# Fitting an antibody Fv to a helix-turn-helix protein

A protein surface that mixes charged, polar and aromatic groups poses a chemical problem: a binder must cover the nonpolar patches while replacing the water it strips from the polar ones. The site on this helix-turn-helix protein from Fournierella massiliensis was such a surface. Binding effects and structures here came from model predictions, so experiments might show something different.

Target sequence: MKQGRETTLEERIQIVKDCIASGKNYGEMALKYQVSYQQIRSWTLRFEQMGESGLEDRRGRRKKDQVPRTELEKAQIEIEKLKHQLYLAEMENGLLKKLDEIERREAWKK

Starting Fv: VH: QVQLVQSGAEVKKPGASVKVSCKASGYTFTRYEINWVRQAPGQGLEWMGLIIPYSGKANYAQKLQGRVTMTTDTSTSTAYMELRSLRSDDTAVYYCARNGEDEGLAYWGQGTLVTVSS VL: DIQMTQSPSSLSASVGDRVTITCKASQNIDNDLGWYQQKPGKAPKRLIYSANRLSSGVPSRFSGSGSGTEFTLTISNLQPEDFATYYCQQDSRPPFTFGQGTKLEIK

Backbone model:
Amino acid sequence: MKQGRETTLEERIQIVKDCIASGKNYGEMALKYQVSYQQIRSWTLRFEQMGESGLEDRRGRRKKDQVPRTELEKAQIEIEKLKHQLYLAEMENGLLKKLDEIERREAWKK
Amino acid sequence: QVQLVQSGAEVKKPGASVKVSCKASGYTFTRYEINWVRQAPGQGLEWMGLIIPYSGKANYAQKLQGRVTMTTDTSTSTAYMELRSLRSDDTAVYYCARNGEDEGLAYWGQGTLVTVSS
Amino acid sequence: DIQMTQSPSSLSASVGDRVTITCKASQNIDNDLGWYQQKPGKAPKRLIYSANRLSSGVPSRFSGSGSGTEFTLTISNLQPEDFATYYCQQDSRPPFTFGQGTKLEIK
Repeated sequence: MKQGRETTLEERIQIVKDCIASGKNYGEMALKYQVSYQQIRSWTLRFEQMGESGLEDRRGRRKKDQVPRTELEKAQIEIEKLKHQLYLAEMENGLLKKLDEIERREAWKK
Repeated sequence: QVQLVQSGAEVKKPGASVKVSCKASGYTFTRYEINWVRQAPGQGLEWMGLIIPYSGKANYAQKLQGRVTMTTDTSTSTAYMELRSLRSDDTAVYYCARNGEDEGLAYWGQGTLVTVSS
Repeated sequence: DIQMTQSPSSLSASVGDRVTITCKASQNIDNDLGWYQQKPGKAPKRLIYSANRLSSGVPSRFSGSGSGTEFTLTISNLQPEDFATYYCQQDSRPPFTFGQGTKLEIK
């Protein structure tokens, strides 16, 4: 029998919260809740990105719900993403300087 | 943008240990697993294991259980793979790789050659 | 562990050809299969994920199909830059095993 099964929104929310509490042990959680590894991983990533709205079945609602009830949560997530992107850009500059230093050392050996 | 930059090549003797680093940038380090994959000269890819930075939990290939330790330092966004009791058949290029938001190994480090010889 | 078996181990083809590479899983993996391209001296590059989804920036001449235990990678209108070794990998459950690889040589 295939491990994947139909789940409700409320079930998916509880599964994801348990998964996060487990330390994101996707393999253990997939076995515990009889869902696939990739399914619980996907749910967890979407939940962290979009909150509970990321776990909704969008086949029938998405086109009609332009501003879902978690829109504030989405805006907050986007703000945090932008702040993090700026921070990481500065880290990337430091990494590129280190890589350039390594390449100069290797060229010097000639 | 997502980058994984690995430590430089290493030469080791049988019985020694090696610790390869993988510095991640361009994303929230704790959100994605880091996988380790190795490739012996002229051979195929071998999955070694993964680590989940969020919790420090790891899964290892059975073949390597007991000889490998995978760790992270979240303050530096760096993953580590340590392989102990090295043998000549551990000579390989070692890659770190991050899973995509979708599925599969979307981002790869440049590889680290580890040579084990007497 | 889930064993991944690729065929053929190597093949030669001409520019413009259509080639297929197959990958068999020892157990059902649904669609949790990726295809990777590796050129000499380089890290692997993801081409396909979830059996049939094309990675961003990968030419549309690459396509994947299959589910369950049998999967194919198809390269249409083969180009000189497609000279490489191709690997499948299952990511249904750990350990996330690779196939042994298929070396594609361009005549």

Residues were numbered sequentially along each chain, without an antibody numbering scheme. HC and LC mark the binder's heavy and light chains, and residues with neither label belong to the target.

In the starting model, the HC loops lay against G23 to Y26, R41, L45 and E48, while both chains met Y37 and Q38. Each trial was compared with the parent sequence, meaning the best design up to that point.

## The light chain's third loop and the heavy chain's first

Trial 1 introduced LC F96V, and the predicted effect was strongly negative. In the parent sequence, this CDR-L3 phenylalanine rested against Y37. With valine, the model could not place the binder reliably. A short, branched side chain probably could not replace the reach and broad face of the ring.

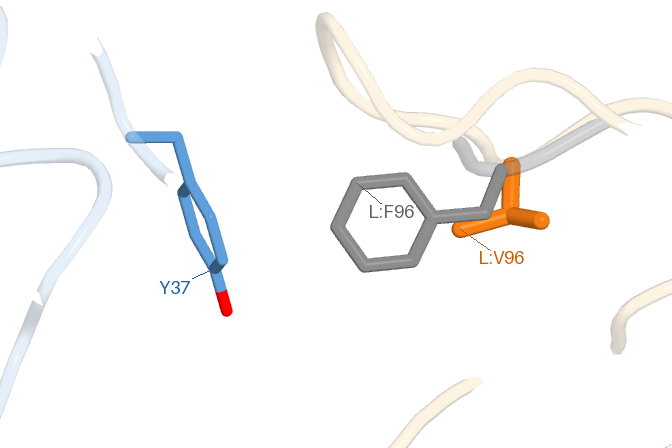
LC F96V near Y37, with the variant overlaid on the parent pose; close-ups show the old side chain in gray, the new one in orange and target residues in blue. These views use one predicted model apiece and draw its polar contacts as dashes; the text goes by what most predictions agree on, which may be fewer bonds.

With HC R31Y in trial 2, the Fv was expected to be a much weaker binder. The CDR-H1 arginine had formed a salt bridge with E48 and a hydrogen bond to the L45 backbone. The variant had no dependable binding orientation. Tyrosine lacks both the charge and the flexibility of arginine, which may explain the loss.

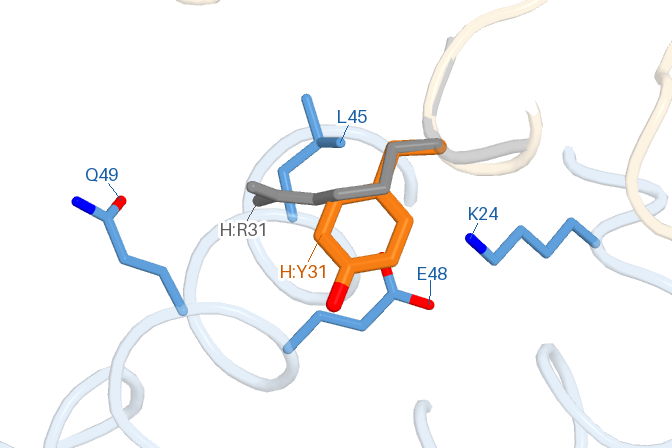
HC R31Y overlaid on the parent pose, with K24, L45, E48 and Q49.

Trial 3 made LC R93F, and its predicted effect was positive. The CDR-L3 arginine had made no consistent contact, whereas phenylalanine lay against M1, A30, V35 and S36. Elsewhere, HC L50 came into contact with Y37, and LC S92 formed a backbone-to-backbone hydrogen bond with it. The ring seemed to cover unused, largely uncharged surface and help seat the loop. LC R93F was carried forward.

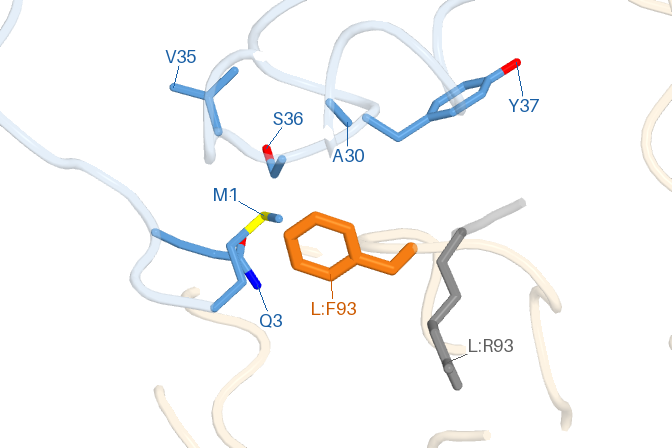
LC R93F with M1, Q3, A30, V35, S36 and Y37.

The next-door mutation LC P94L, in trial 4, was expected to give a stronger binder. Proline and leucine both touched Y37, so the contacts alone did not explain the gain. Leucine may have fitted the ring more closely, or removing proline may have let the backbone relax. The parent sequence now carried LC R93F + LC P94L.

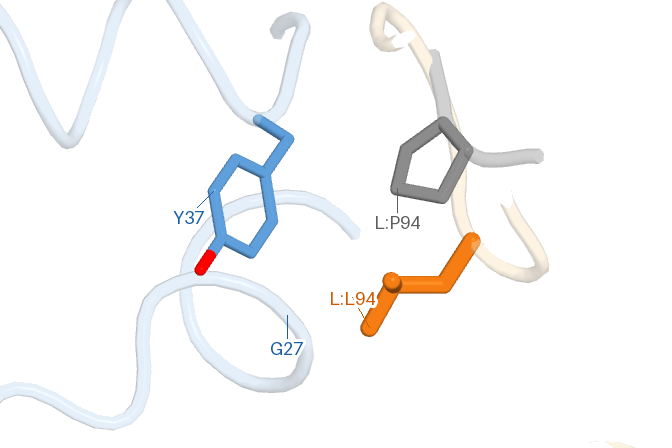
LC P94L with G27 and Y37.

## Around the G23 to N25 loop and Y37

In trial 5, HC I52V left predicted binding about the same. This CDR-H2 position touched K24 with either side chain. Valine is also branched and nonpolar, and isoleucine's extra carbon apparently added little. The mutation was not kept.

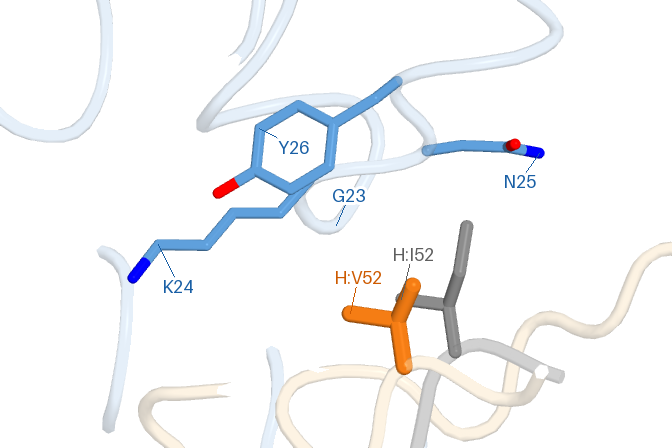
HC I52V with G23, K24, N25 and Y26.

Trial 6 tested LC F96Y, which was expected to be a far weaker binder. Phenylalanine had contacted Y37, but with tyrosine the model found no convincing arrangement of the complex. The residues differ only by a hydroxyl, so the site probably lacked either room or a polar partner for it. Together with the valine result, this suggested that both size and polarity mattered.

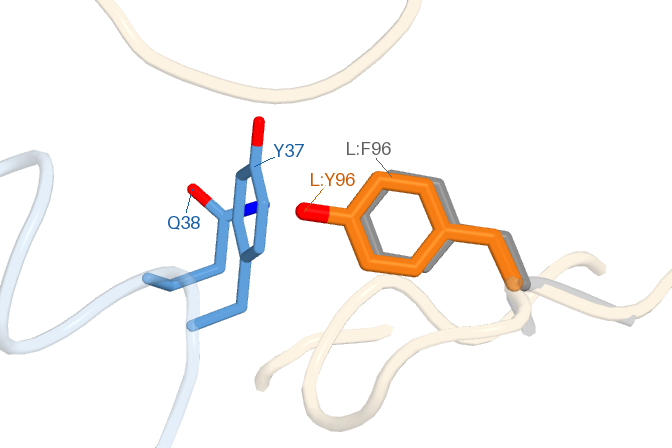
LC F96Y overlaid on the parent pose, with Y37 and Q38.

The predicted effect of HC K57R in trial 7 was roughly neutral. Arginine preserved this CDR-H2 residue's charge and its contact with N25, and added a hydrogen bond to the S22 backbone. Such a bond may gain little if it merely replaces one to water. Lysine stayed.

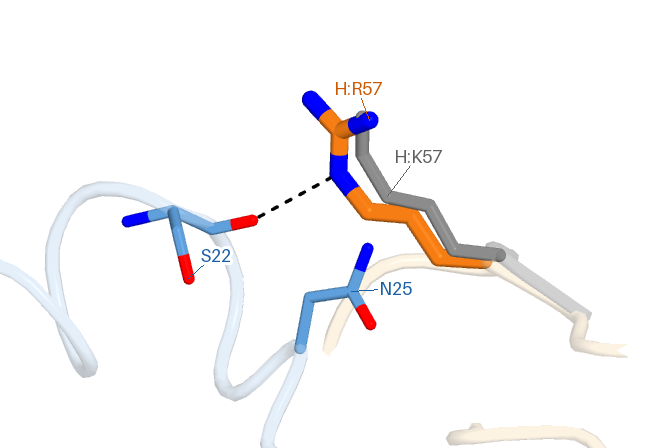
HC K57R with S22 and N25.

Trial 8, LC S92V, had a large negative predicted effect. Valine kept the CDR-L3 backbone hydrogen bond to Y37 and also touched Q3, while LC D91 gained a salt bridge with R41. However, HC E33 lost its close packing with Y26 and R41, and HC L50 lost Y37. The branched side chain may have changed how the Fv sat, sacrificing central HC contacts that the new ones could not replace.

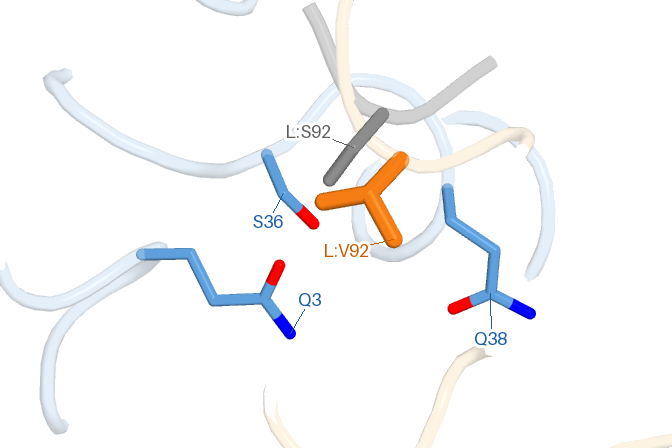
LC S92V with Q3, S36 and Q38.

HC Y54W, in trial 9, was expected to bind about as well as the parent sequence. The CDR-H2 tyrosine lay against G23, K24 and L95, and tryptophan extended that footprint to M91 and E92. Covering more surface brought no clear benefit, perhaps because some of it was charged. Tyrosine was retained.

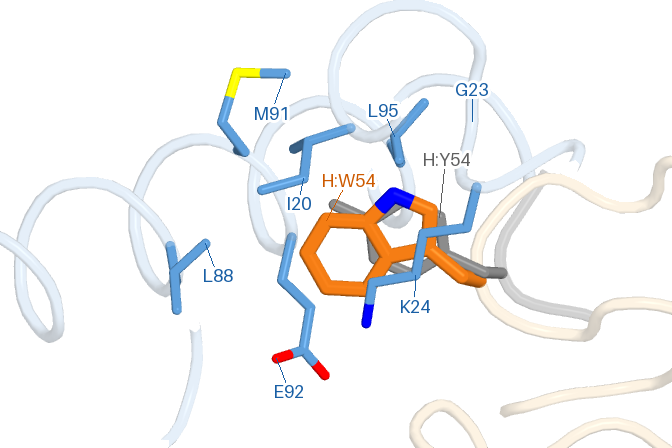
HC Y54W with I20, G23, K24, L88, M91, E92 and L95.

Trial 10 introduced LC L94Y, and the Fv was expected to be a much weaker binder. Leucine had sat against Y37, while the tyrosine variant could not be positioned with any certainty. A long, rigid ring with a polar tip probably did not fit a space that had accepted proline and leucine.

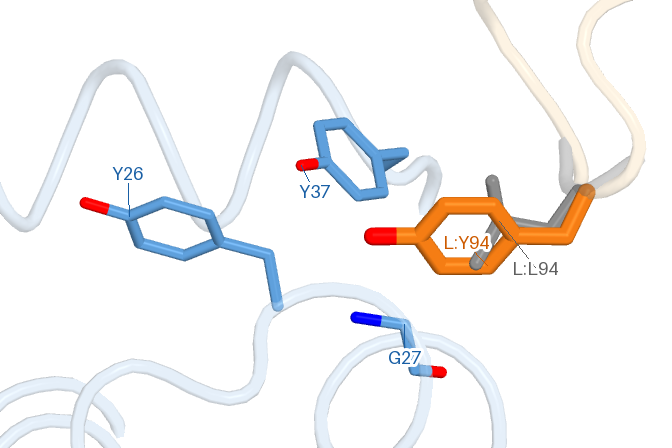
LC L94Y overlaid on the parent pose, with Y26, G27 and Y37.

## The Y37 and Q38 patch

For HC E103Q in trial 11, the predicted effect was negligible. At this CDR-H3 position, glutamine touched Q38 as glutamate had. The two have nearly the same shape, so the negative charge appeared to contribute little. The parent sequence was unchanged.

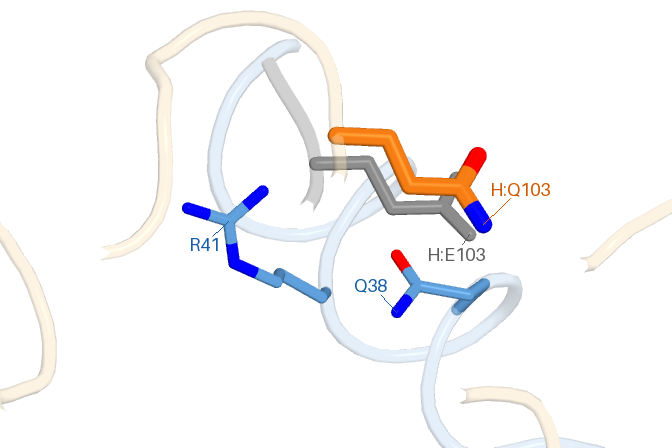
HC E103Q with Q38 and R41.

Trial 12 made HC L50D, with a negative predicted effect. The CDR-H2 leucine had rested on Y37, which aspartate only grazed. HC N59 gained a hydrogen bond to N25, but HC K57 lost its contact there. A shorter, charged side chain was probably a poor substitute for nonpolar cover on the tyrosine ring.

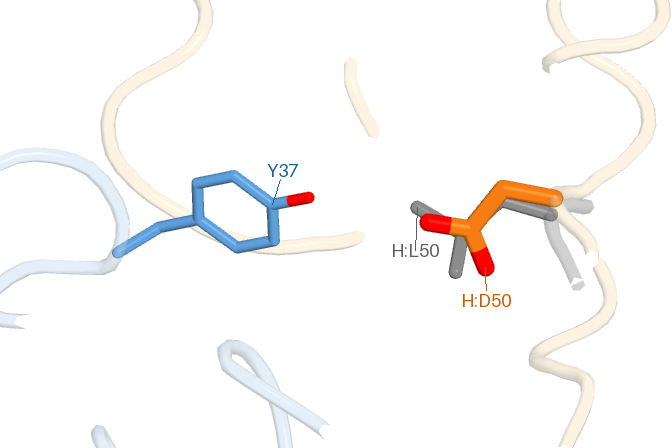
HC L50D with Y37.

Trial 13 returned to LC F96V, this time alongside LC F93 and LC L94, and the predicted effect was again strongly negative. The phenylalanine's contact with Y37 gave way to a complex with no reliable orientation. The changes nearby in CDR-L3 had apparently not made this ring dispensable.

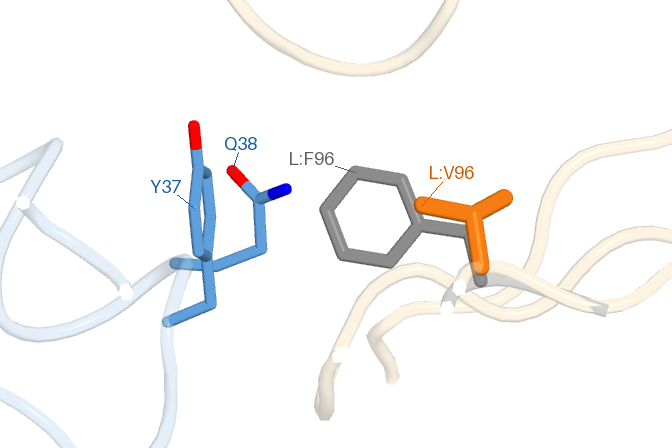
LC F96V overlaid on the parent pose, with Y37 and Q38.

With LC L94N, trial 14 was expected to yield a far weaker binder. Leucine had touched Y37, whereas asparagine made no lasting contact with the target. The two are fairly close in size, which pointed to polarity as the cause. Taken together, the variants at this position suggested a preference for a moderately sized aliphatic side chain.

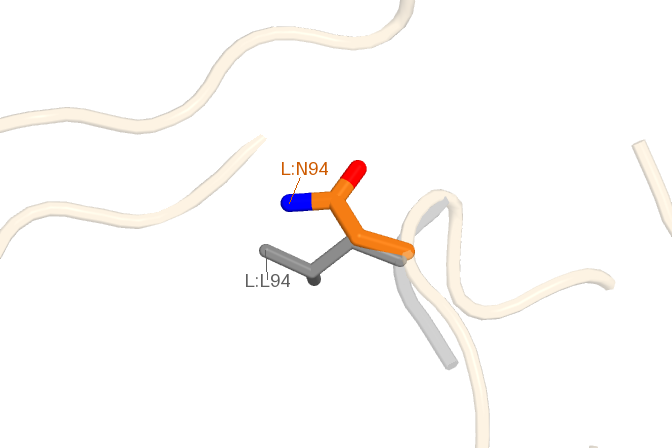
LC L94N with the parent binder overlaid on the new pose, where no target residue is near enough to be drawn.

HC E103T, in trial 15, had essentially no predicted effect. Threonine still reached Q38 despite being shorter and uncharged. As with glutamine, the contact seemed to need neither glutamate's charge nor its exact shape. This mutation was also left behind.

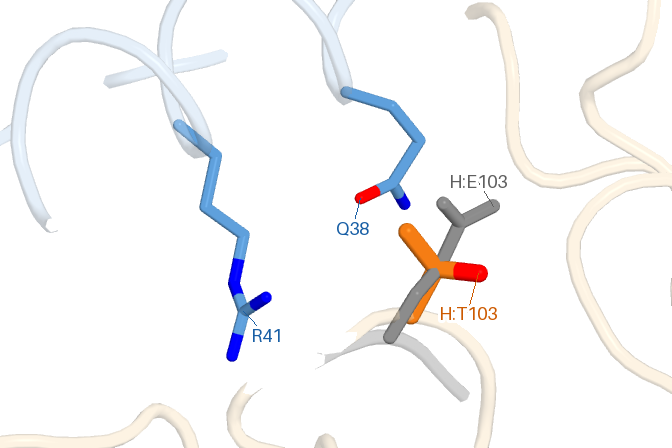
HC E103T with Q38 and R41.

## The heavy chain's first and second loops

Trial 16 tested HC P53R, which was expected to be a weaker binder. The CDR-H2 proline had only brushed L99, and arginine made fuller contact with it. Meanwhile, HC S55 lost its hydrogen bond to the G23 backbone and HC K57 lost contact with N25. Proline may have held the loop in the shape those interactions required.

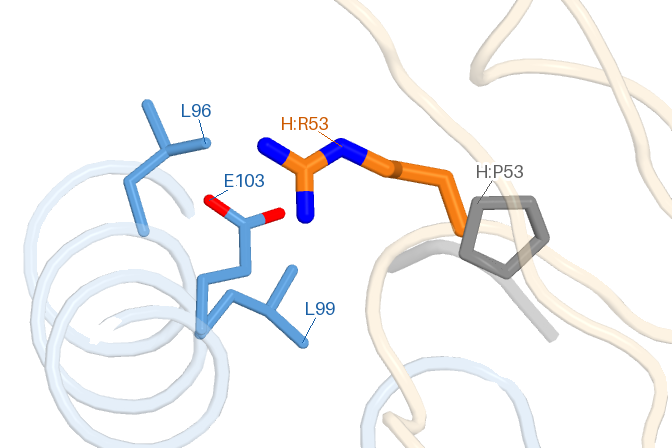
HC P53R with target residues L96, L99 and E103.

In trial 17, HC Y32M was expected to be neither a stronger nor a weaker binder. The CDR-H1 tyrosine had leaned on L45, while methionine made only glancing contact with R41 and L45. That this loosening cost so little suggested the ring was a minor contributor. Tyrosine remained in the parent sequence.

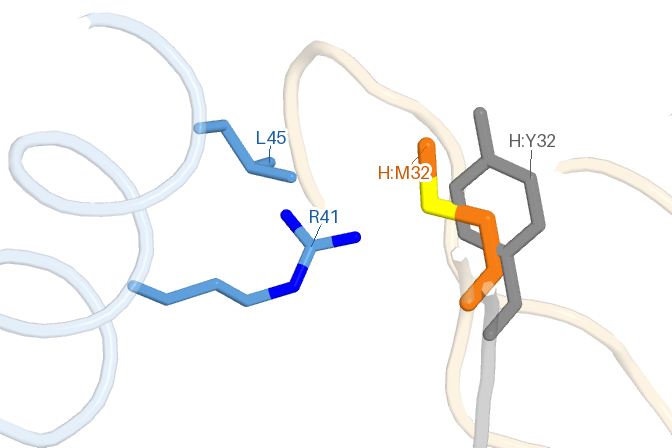
HC Y32M with R41 and L45.

The predicted effect of HC Y54D in trial 18 was negative. Tyrosine's contacts with G23, K24 and L95 were replaced by a salt bridge to K24, and the binder shifted on the target. Since tryptophan had been tolerated, broad aromatic cover was probably worth more here than a charge pair. The mutation was dropped.

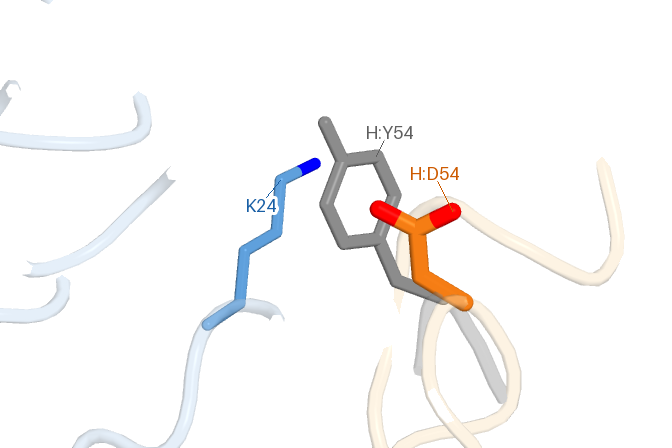
HC Y54D near K24, with the parent binder overlaid on the new pose.

## The resulting complex

The best design overall was LC R93F + LC P94L, which was expected to be a stronger binder than the starting Fv.

Final Fv: VH: QVQLVQSGAEVKKPGASVKVSCKASGYTFTRYEINWVRQAPGQGLEWMGLIIPYSGKANYAQKLQGRVTMTTDTSTSTAYMELRSLRSDDTAVYYCARNGEDEGLAYWGQGTLVTVSS VL: DIQMTQSPSSLSASVGDRVTITCKASQNIDNDLGWYQQKPGKAPKRLIYSANRLSSGVPSRFSGSGSGTEFTLTISNLQPEDFATYYCQQDSFLPFTFGQGTKLEIK

Its interface was modelled with moderate confidence. LC F93 retained only S36 as a steady partner, and the original HC R31 contacts were not evident, so those details were uncertain. The framework also approached the target's C-terminal end. HC T74 hydrogen-bonded to target E103, while like charges lay close together at HC D73 and target E103, and at HC K19 and target K110. No trial tested these positions.

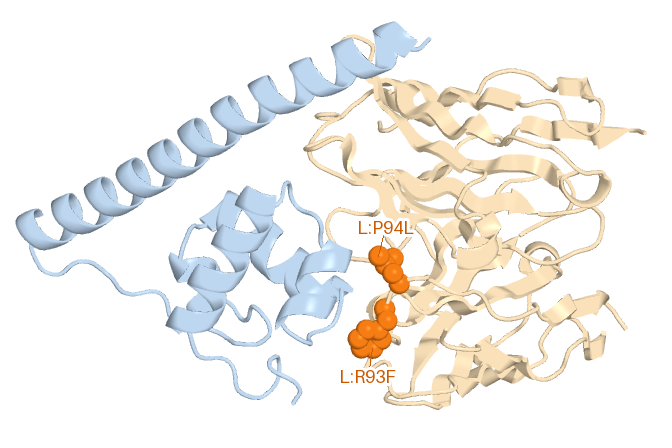
The final complex, with the target in pale blue, the binder in pale orange and the side chains changed from the start as orange spheres.

## What this target wants from a binder

The predictions favored nonpolar cover around Y37 above all: phenylalanine at LC 96, leucine at LC 94 and leucine at HC 50. They also favored phenylalanine at LC 93 beside S36, and a small serine at LC 92, whose backbone bonded to Y37. Around this core, HC E33 and the CDR-H3 backbone engaged R41, and LC D91 hydrogen-bonded to Q38, although none of these was mutated.

Facing G23 and K24, the models preferred an aromatic residue at HC 54 and proline at HC 53. Arginine was favored over tyrosine at HC 31. HC 32, 52, 57 and 103 accepted the substitutions tried, with no clear gain.

The predictions argued against polar or charged side chains in the cluster around Y37, a smaller residue at LC 96, extra bulk at LC 92 or an aromatic ring at LC 94. They also disfavored gaining a salt bridge or an outlying contact at the cost of established packing.